# Side-chain substitutions in a minibinder for a viral DUF5824 protein

The target is a viral protein containing a DUF5824 domain, and the sequence used here may be just one domain of it.

Target sequence: MAVRRKPLSAKTLATLRAKAKKSKLFNLADLKASFRRGQGAFLSAGSRPRIPMNAWAMARVNKLIKRGRSGTFDKDIIRRASKRKRK

The starting design is a helical minibinder of 94 residues: SKEEYEEILEEILIELDDITEDEFEKRIKGKKLSKKELKKIMKEVAKEAVDKKKKRFKKLAKKYGKDFSIKLKKDVIKAAVIILAIAYGLDEDE

Computed backbone of the complex, before any changes:
């Protein structure tokens, strides 16, 4: 099976790791998944030459973190993160 | 190089995203605004965020030349406005 996406860079991972540490709801796996979805959505919507893909994907991650349980996208990630938080 | 330019652009946009989104929300909170008015505020917020990073653009102008820094500022503002527009459902291809 062909791999469409390369591993996330060390810089991207460090940024996501820092954000996950500050987030009370989302862990690193959640943010990695959201970032990957941002990359996919960017490619599906037709690339925008003036916006780097990873800047777009990181903006999606920031919005997920900011809206938390009130988010309108990544609802499955929000749901699993909510279940994982506290029994 | 082209790859280096894109990397610098990416880094700056990531740095600005929290600032621009927070400031935009503050300015539109509790208001009923047209698409035109929202786009105007997006541009203002993006320009102000770039102004807050003027020391970084000054360093880039010294390293890569003034033309580089000027072009980069314009591209950052354009990209930041597009990111805000999509985040708030004002998605335009222009």

The target's site comprises a helical stretch from K11 to K22, a loop from R48 to P52, and helical residues from M53 to R67. All structures and binding effects here come from computation, not experiment.

Each mutant is compared with the template, the best design so far. The first template is the starting design, which has no reliably predicted position on the target.

## L9I/E92S

Does L9I/E92S make the binder–target association less stable? Yes, it is predicted to. The mutant rebranches a hydrophobic side chain in binder helix 1 and removes a loop charge. Neither design docks reliably, so contacts cannot explain the decline.

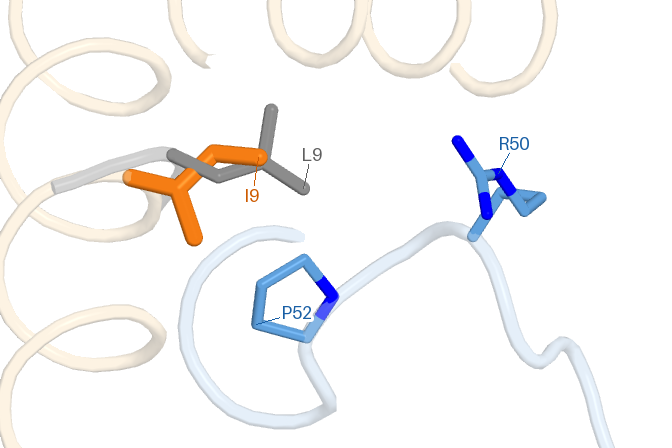
L9I near target R50 and P52, with the old side chain gray, the new one orange and target residues blue. Only one of the repeated predictions is pictured each time, with dashes for its possible hydrogen bonds; the discussion ignores those that don't recur across predictions.

## E6V

Would E6V be a stronger or a weaker candidate for binding? Weaker, the prediction suggests. A small hydrophobic side chain replaces an acid in helix 1, but the binder's placement stays uncertain and offers no explanation.

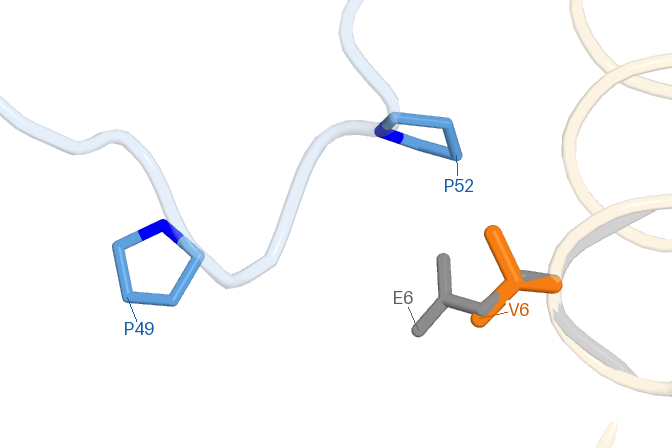
E6V near target P49 and P52.

## I86N/A87I/D91G

True or false: I86N/A87I/D91G would favor binding. False; predicted binding is about the same. Helix 3 becomes polar at 86 and bulkier at 87, and a loop loses an acid, with no dependable binding mode emerging.

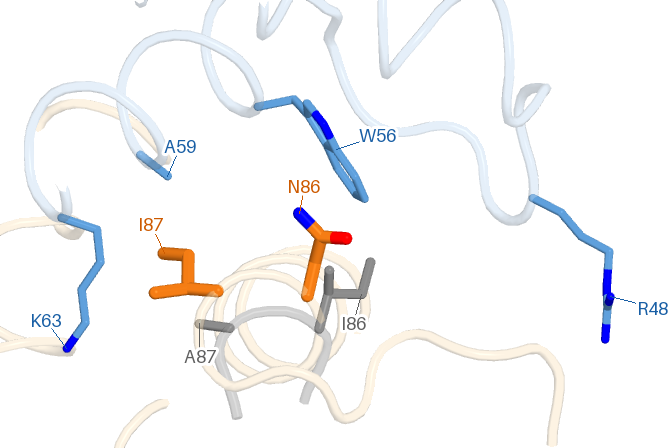
I86N and A87I near target R48, W56, A59 and K63.

## Y88F

Does Y88F destabilize the association? Yes, in the model. It removes a hydroxyl from helix 3, but without a trustworthy complex the loss cannot be traced to a hydrogen bond.

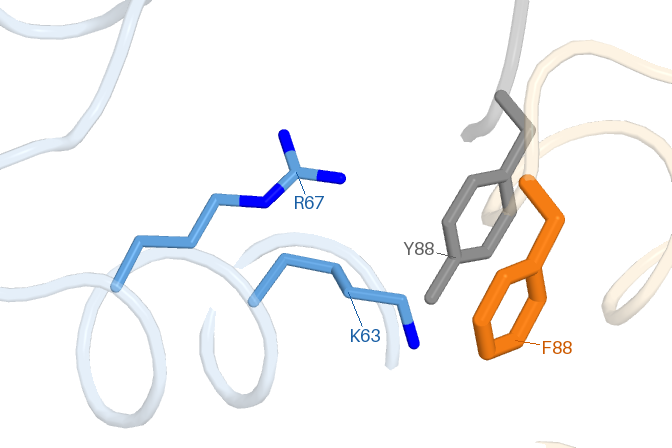
Y88F near target K63 and R67.

## E10M/I82T

Would E10M/I82T bind more strongly or more weakly? More weakly, by prediction. Helix 1 loses a charge and helix 3 gains a polar group. The docking is still too uncertain to say which matters.

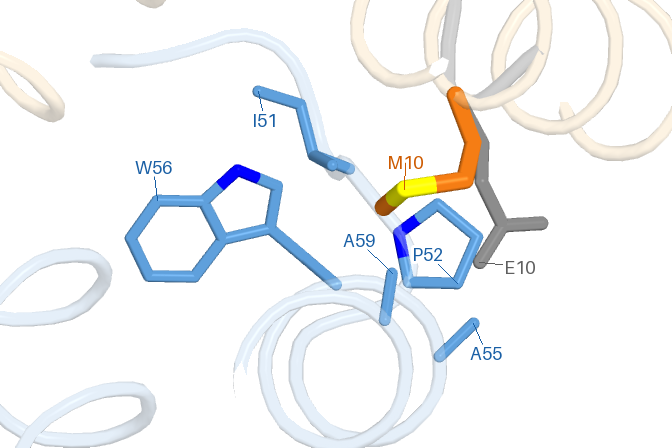
E10M near target I51, P52, A55, W56 and A59, with the old binder laid onto the new pose.

## I14K

True or false: I14K would favor binding. False; it is expected to disfavor it. An added positive charge in helix 1 may suit this lysine-rich site poorly, though there are no reliable contacts to confirm that.

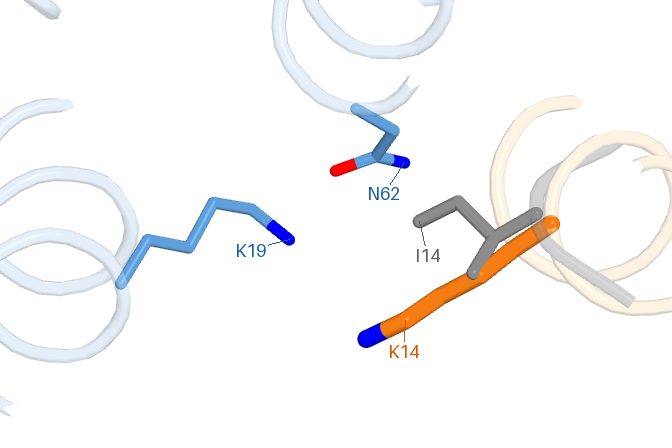
I14K near target K19 and N62, with the old binder laid onto the new pose.

## D18F/K78Y

Does D18F/K78Y make the association less stable? No, it is predicted to become far more stable. The binder now takes a defined position. F18 in helix 1 lies against target A18 and K19, while Y78 in helix 3 grazes target P49 and R50. Removing a lysine near that arginine may relieve repulsion, but the two effects cannot be separated. This mutant becomes the template.

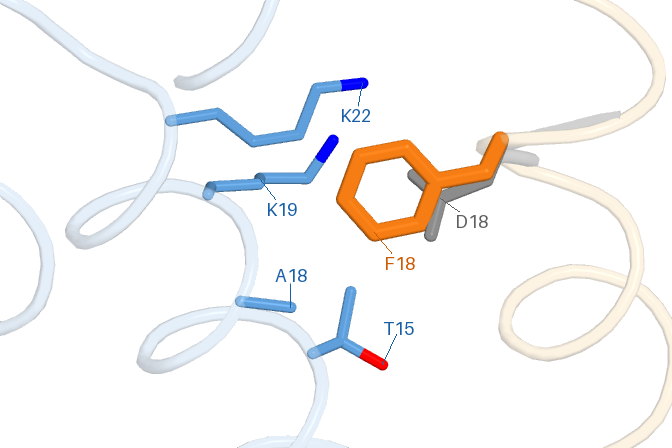
D18F near target T15, A18, K19 and K22, with the old binder laid onto the new pose.

## I83L

Would I83L be a stronger or a weaker candidate? Stronger, according to the model. In helix 3, isoleucine touches target A59, whereas leucine also reaches target A55. Branching farther from the backbone probably fits better over these small alanines. Binder E21 gains packing against target N62 and Y78 a hydrogen bond to target R50, although E25 loses its salt bridge to target K66. I83L is carried forward.

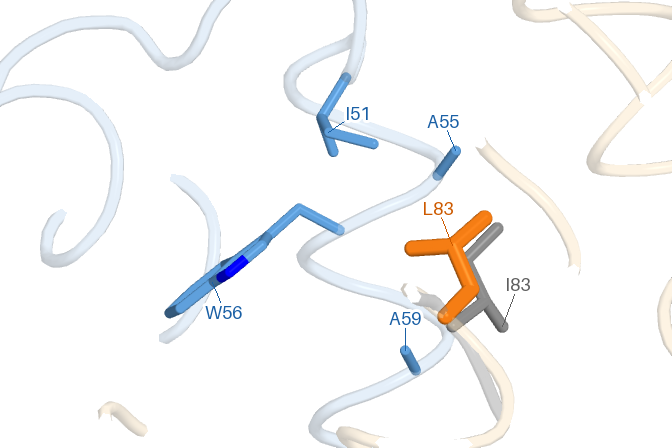
I83L near target I51, A55, W56 and A59.

## E6V/F18D/E21I

True or false: E6V/F18D/E21I would favor binding. True, as computed. All three lie in helix 1. V6 rests on target P52, which glutamate only brushed. The restored D18 trades phenylalanine's packing on target T15, A18 and K19 for a salt bridge to that lysine. I21 stays against target N62 but gives up glutamate's hydrogen bond there and its salt bridges to target K19 and K66.

Binder E25 pairs with target K66 again, while Y78 and Y88 lose hydrogen bonds to target R50 and K66, respectively. No single substitution can take the credit, and E6V alone fared worse in the starting design. This mutant is the new template.

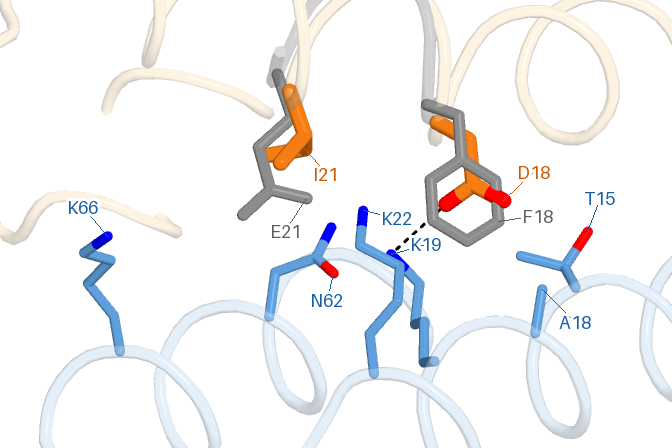
F18D and E21I near target T15, A18, K19, K22, N62 and K66.

## E10H/I86V

Does E10H/I86V make the association less stable? Yes, far less in the prediction. In the template, E10 lies against target P52 and N54 and hydrogen-bonds to that asparagine, including its backbone, while I86 covers target A59. Histidine may not reproduce those bonds, and valine has less reach. The mutant has no dependable docking position.

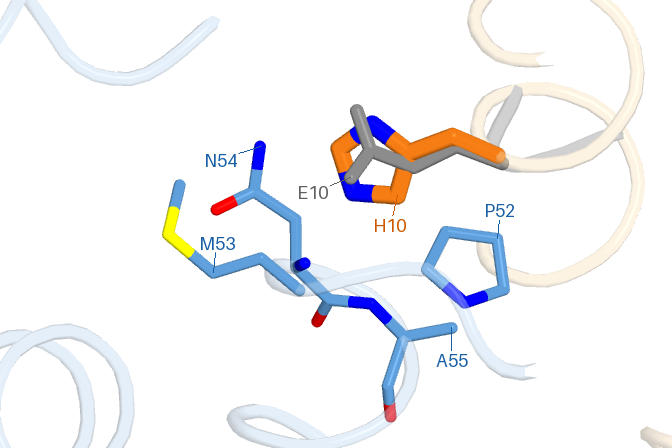
E10H near target P52, M53, N54 and A55, with the mutant laid onto the template's pose.

## L13I/L83K/I86M

Would L13I/L83K/I86M be a stronger or a weaker candidate? Weaker, the calculation indicates. I13 in helix 1 keeps leucine's contacts with target P52 and A55, and M86 adds target W56 to its contact with A59. K83, however, loses target A55 and brings a charge to a nonpolar patch, a plausible cost. Helix 3 gains packing on target P49 and I51, but V6 leaves target P52, and the salt bridges from D75 to target R50 and E92 to target K63 disappear.

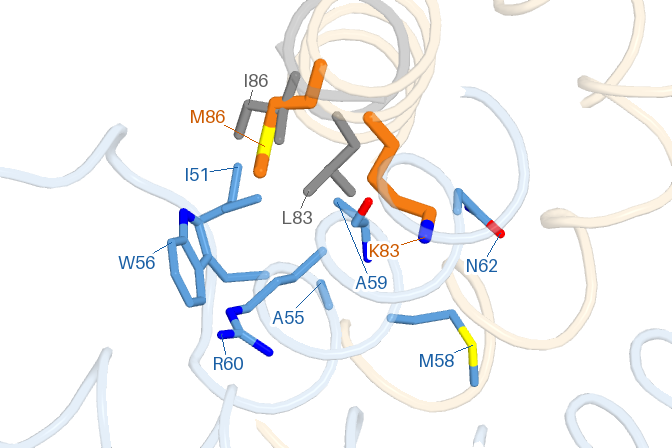
L83K and I86M near target I51, A55, W56, M58, A59, R60 and N62.

## I21T

True or false: I21T would favor binding. False; the model says it would disfavor it. Threonine only skims target N62, where isoleucine and the earlier glutamate both pack, so it is probably too short. The distant salt bridges of binder D75 and E92 also vanish, for no evident local reason.

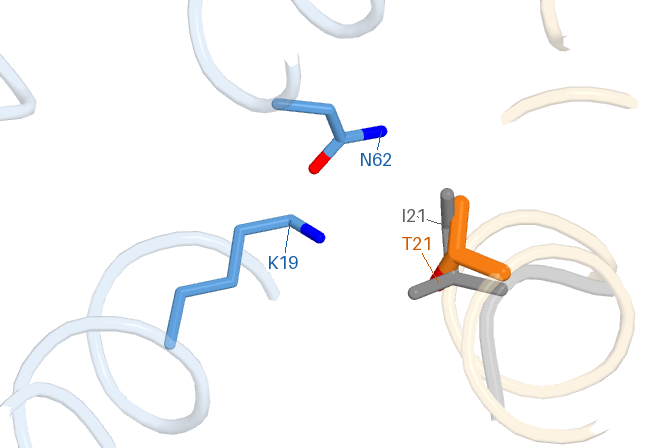
I21T near target K19 and N62.

## E15G/L83I/I86M

Does E15G/L83I/I86M destabilize the association? Yes, the predicted loss is large. G15 forfeits glutamate's packing and salt bridge with target K11, and glycine may also loosen helix 1. I83 gives up target A55, and binder I14 loses target M58. M86 again reaches target W56, which does not make up the difference.

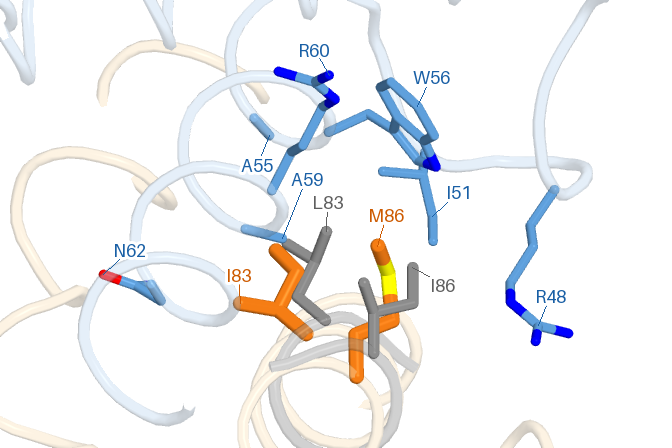
L83I and I86M near target R48, I51, A55, W56, A59, R60 and N62.

## E10L/E94Q

Would E10L/E94Q bind more strongly or more weakly? Far more weakly, by prediction, with no reliable placement left. E94, at the binder's end, has no lasting target contact in the template. The likelier cause is L10, whose side chain cannot hydrogen-bond to target N54.

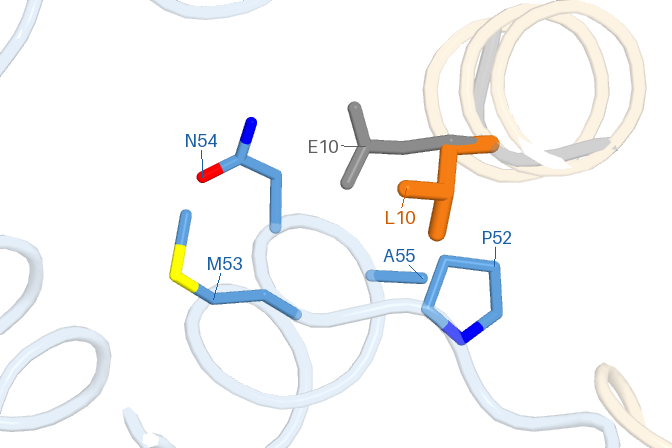
E10L near target P52, M53, N54 and A55, with the mutant laid onto the template's pose.

## L9F/D22P/D91E

True or false: L9F/D22P/D91E would favor binding. False; it is expected to disfavor it greatly. F9 sits on target P52 as leucine does, and E91 loses aspartate's faint contacts with target R48 and K63. P22 drops the salt bridge to target K22 and may distort helix 1, whose contacts rearrange. E10 gains a hydrogen bond to the backbone of target M53, and I14 shifts from target K11 toward T15 and N54. V6 leaves target P52, and D18 no longer pairs with target K19.

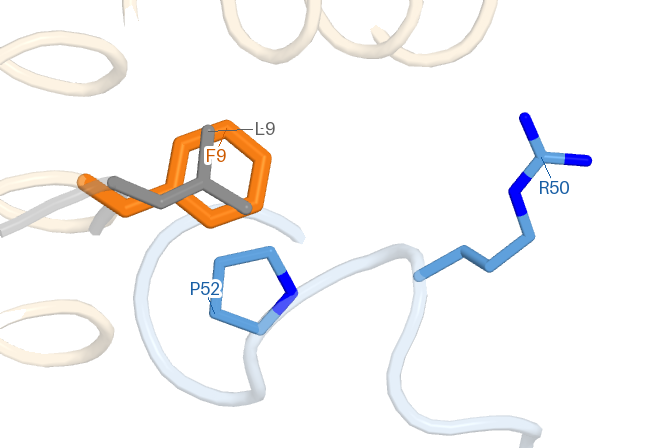
L9F near target R50 and P52.

## E10G/D17E/Y78I

Does E10G/D17E/Y78I make the association less stable? Yes, much less as modelled, and the docking becomes uncertain. Glycine removes the side chain that bonds to target N54, and isoleucine replaces the ring on target R50. Lengthening D17 may also disturb its salt bridge to target K19 and hydrogen bond to target N62. Any of these could contribute.

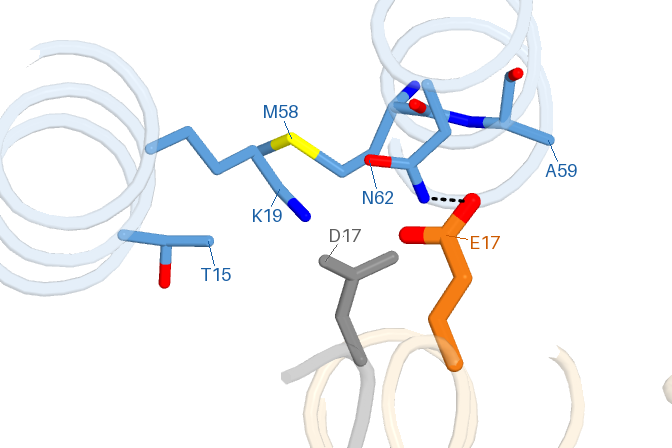
D17E near target T15, K19, M58, A59 and N62.

## D18S/Y78F

Would D18S/Y78F be a stronger or a weaker candidate? Neither; the two designs are predicted to be about equivalent. S18 loses the salt bridge to target K19, perhaps tolerably because the template's D17 also serves that lysine. F78 lies against target R50 as tyrosine does, suggesting the hydroxyl is dispensable. The template stays.

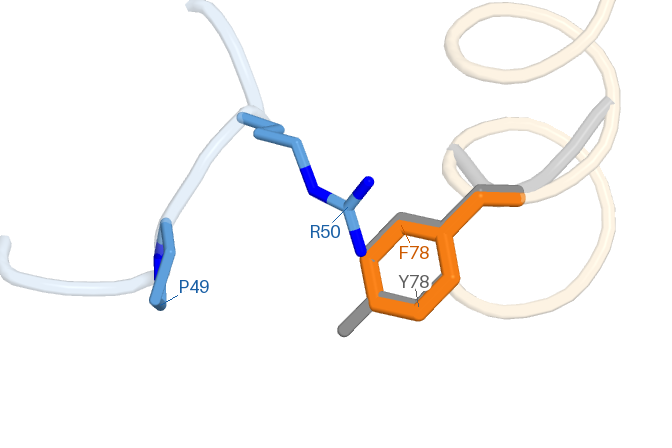
Y78F near target P49 and R50.

## I82K/E94A

True or false: I82K/E94A would favor binding. False; computed binding is essentially unchanged. K82 keeps isoleucine's contact with target I51, presumably through its hydrocarbon stem, and neither residue at 94 engages the target steadily. The template is retained.

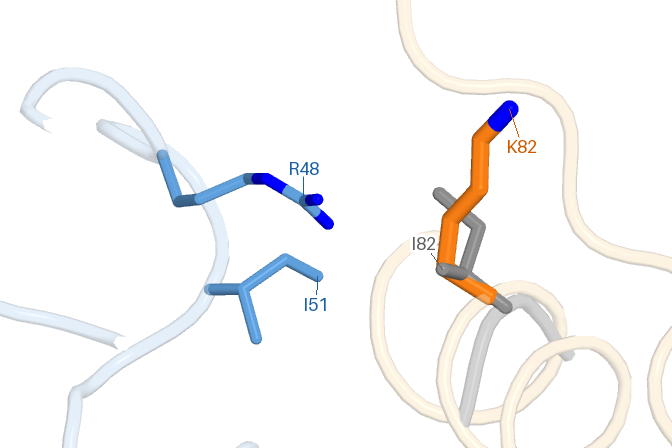
I82K near target R48 and I51.

## What the target wants from a binder

The best design is E6V/E21I/K78Y/I83L, with position 18 back at aspartate. It has a confidently modelled interface and is predicted to bind far better than the start.

Final sequence: SKEEYVEILEEILIELDDITIDEFEKRIKGKKLSKKELKKIMKEVAKEAVDKKKKRFKKLAKKYGKDFSIKLKKDVIYAAVILLAIAYGLDEDE

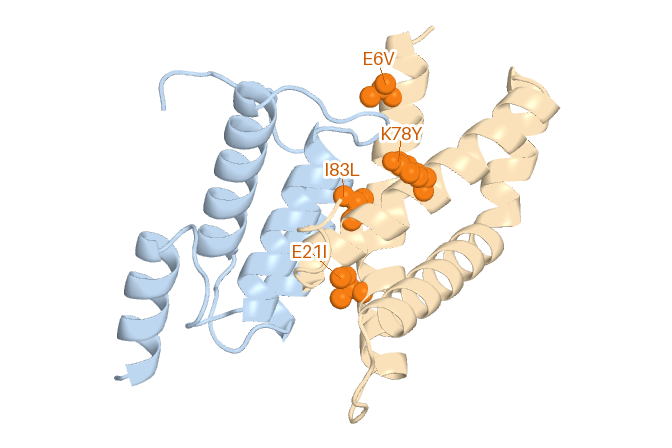
The final complex, with the target pale blue, the binder pale orange and side chains that differ from the start as orange spheres.

The predictions favor a nonpolar center formed by binder helices 1 and 3. V6, L9 and L13 cover target P52, I14 meets target M58, and L83 and I86 cover target A59, with L83 also reaching A55. Leucine at 83 and isoleucine rather than threonine at 21 have the clearest support, each coming from a single substitution. An aromatic ring at 78 appears to suit target R50.

They also favor keeping glutamate at 10 to hydrogen-bond with target N54. Every mutant that replaces it in a docked template loses its defined position, though each carries other substitutions too.

Around this center, binder acids meet the target's positive charges: E11 and E15 pair with target K11, D17 and D18 with target K19, D22 with target K22, E25 with target K66, D75 with target R50, and E92 with target K63. Positions 18, 82 and 94 appear tolerant. With the caution that most of the evidence comes from combined substitutions, the predictions argue against glycine or proline in helix 1, lysine at 14 or 83, and a short side chain at 21.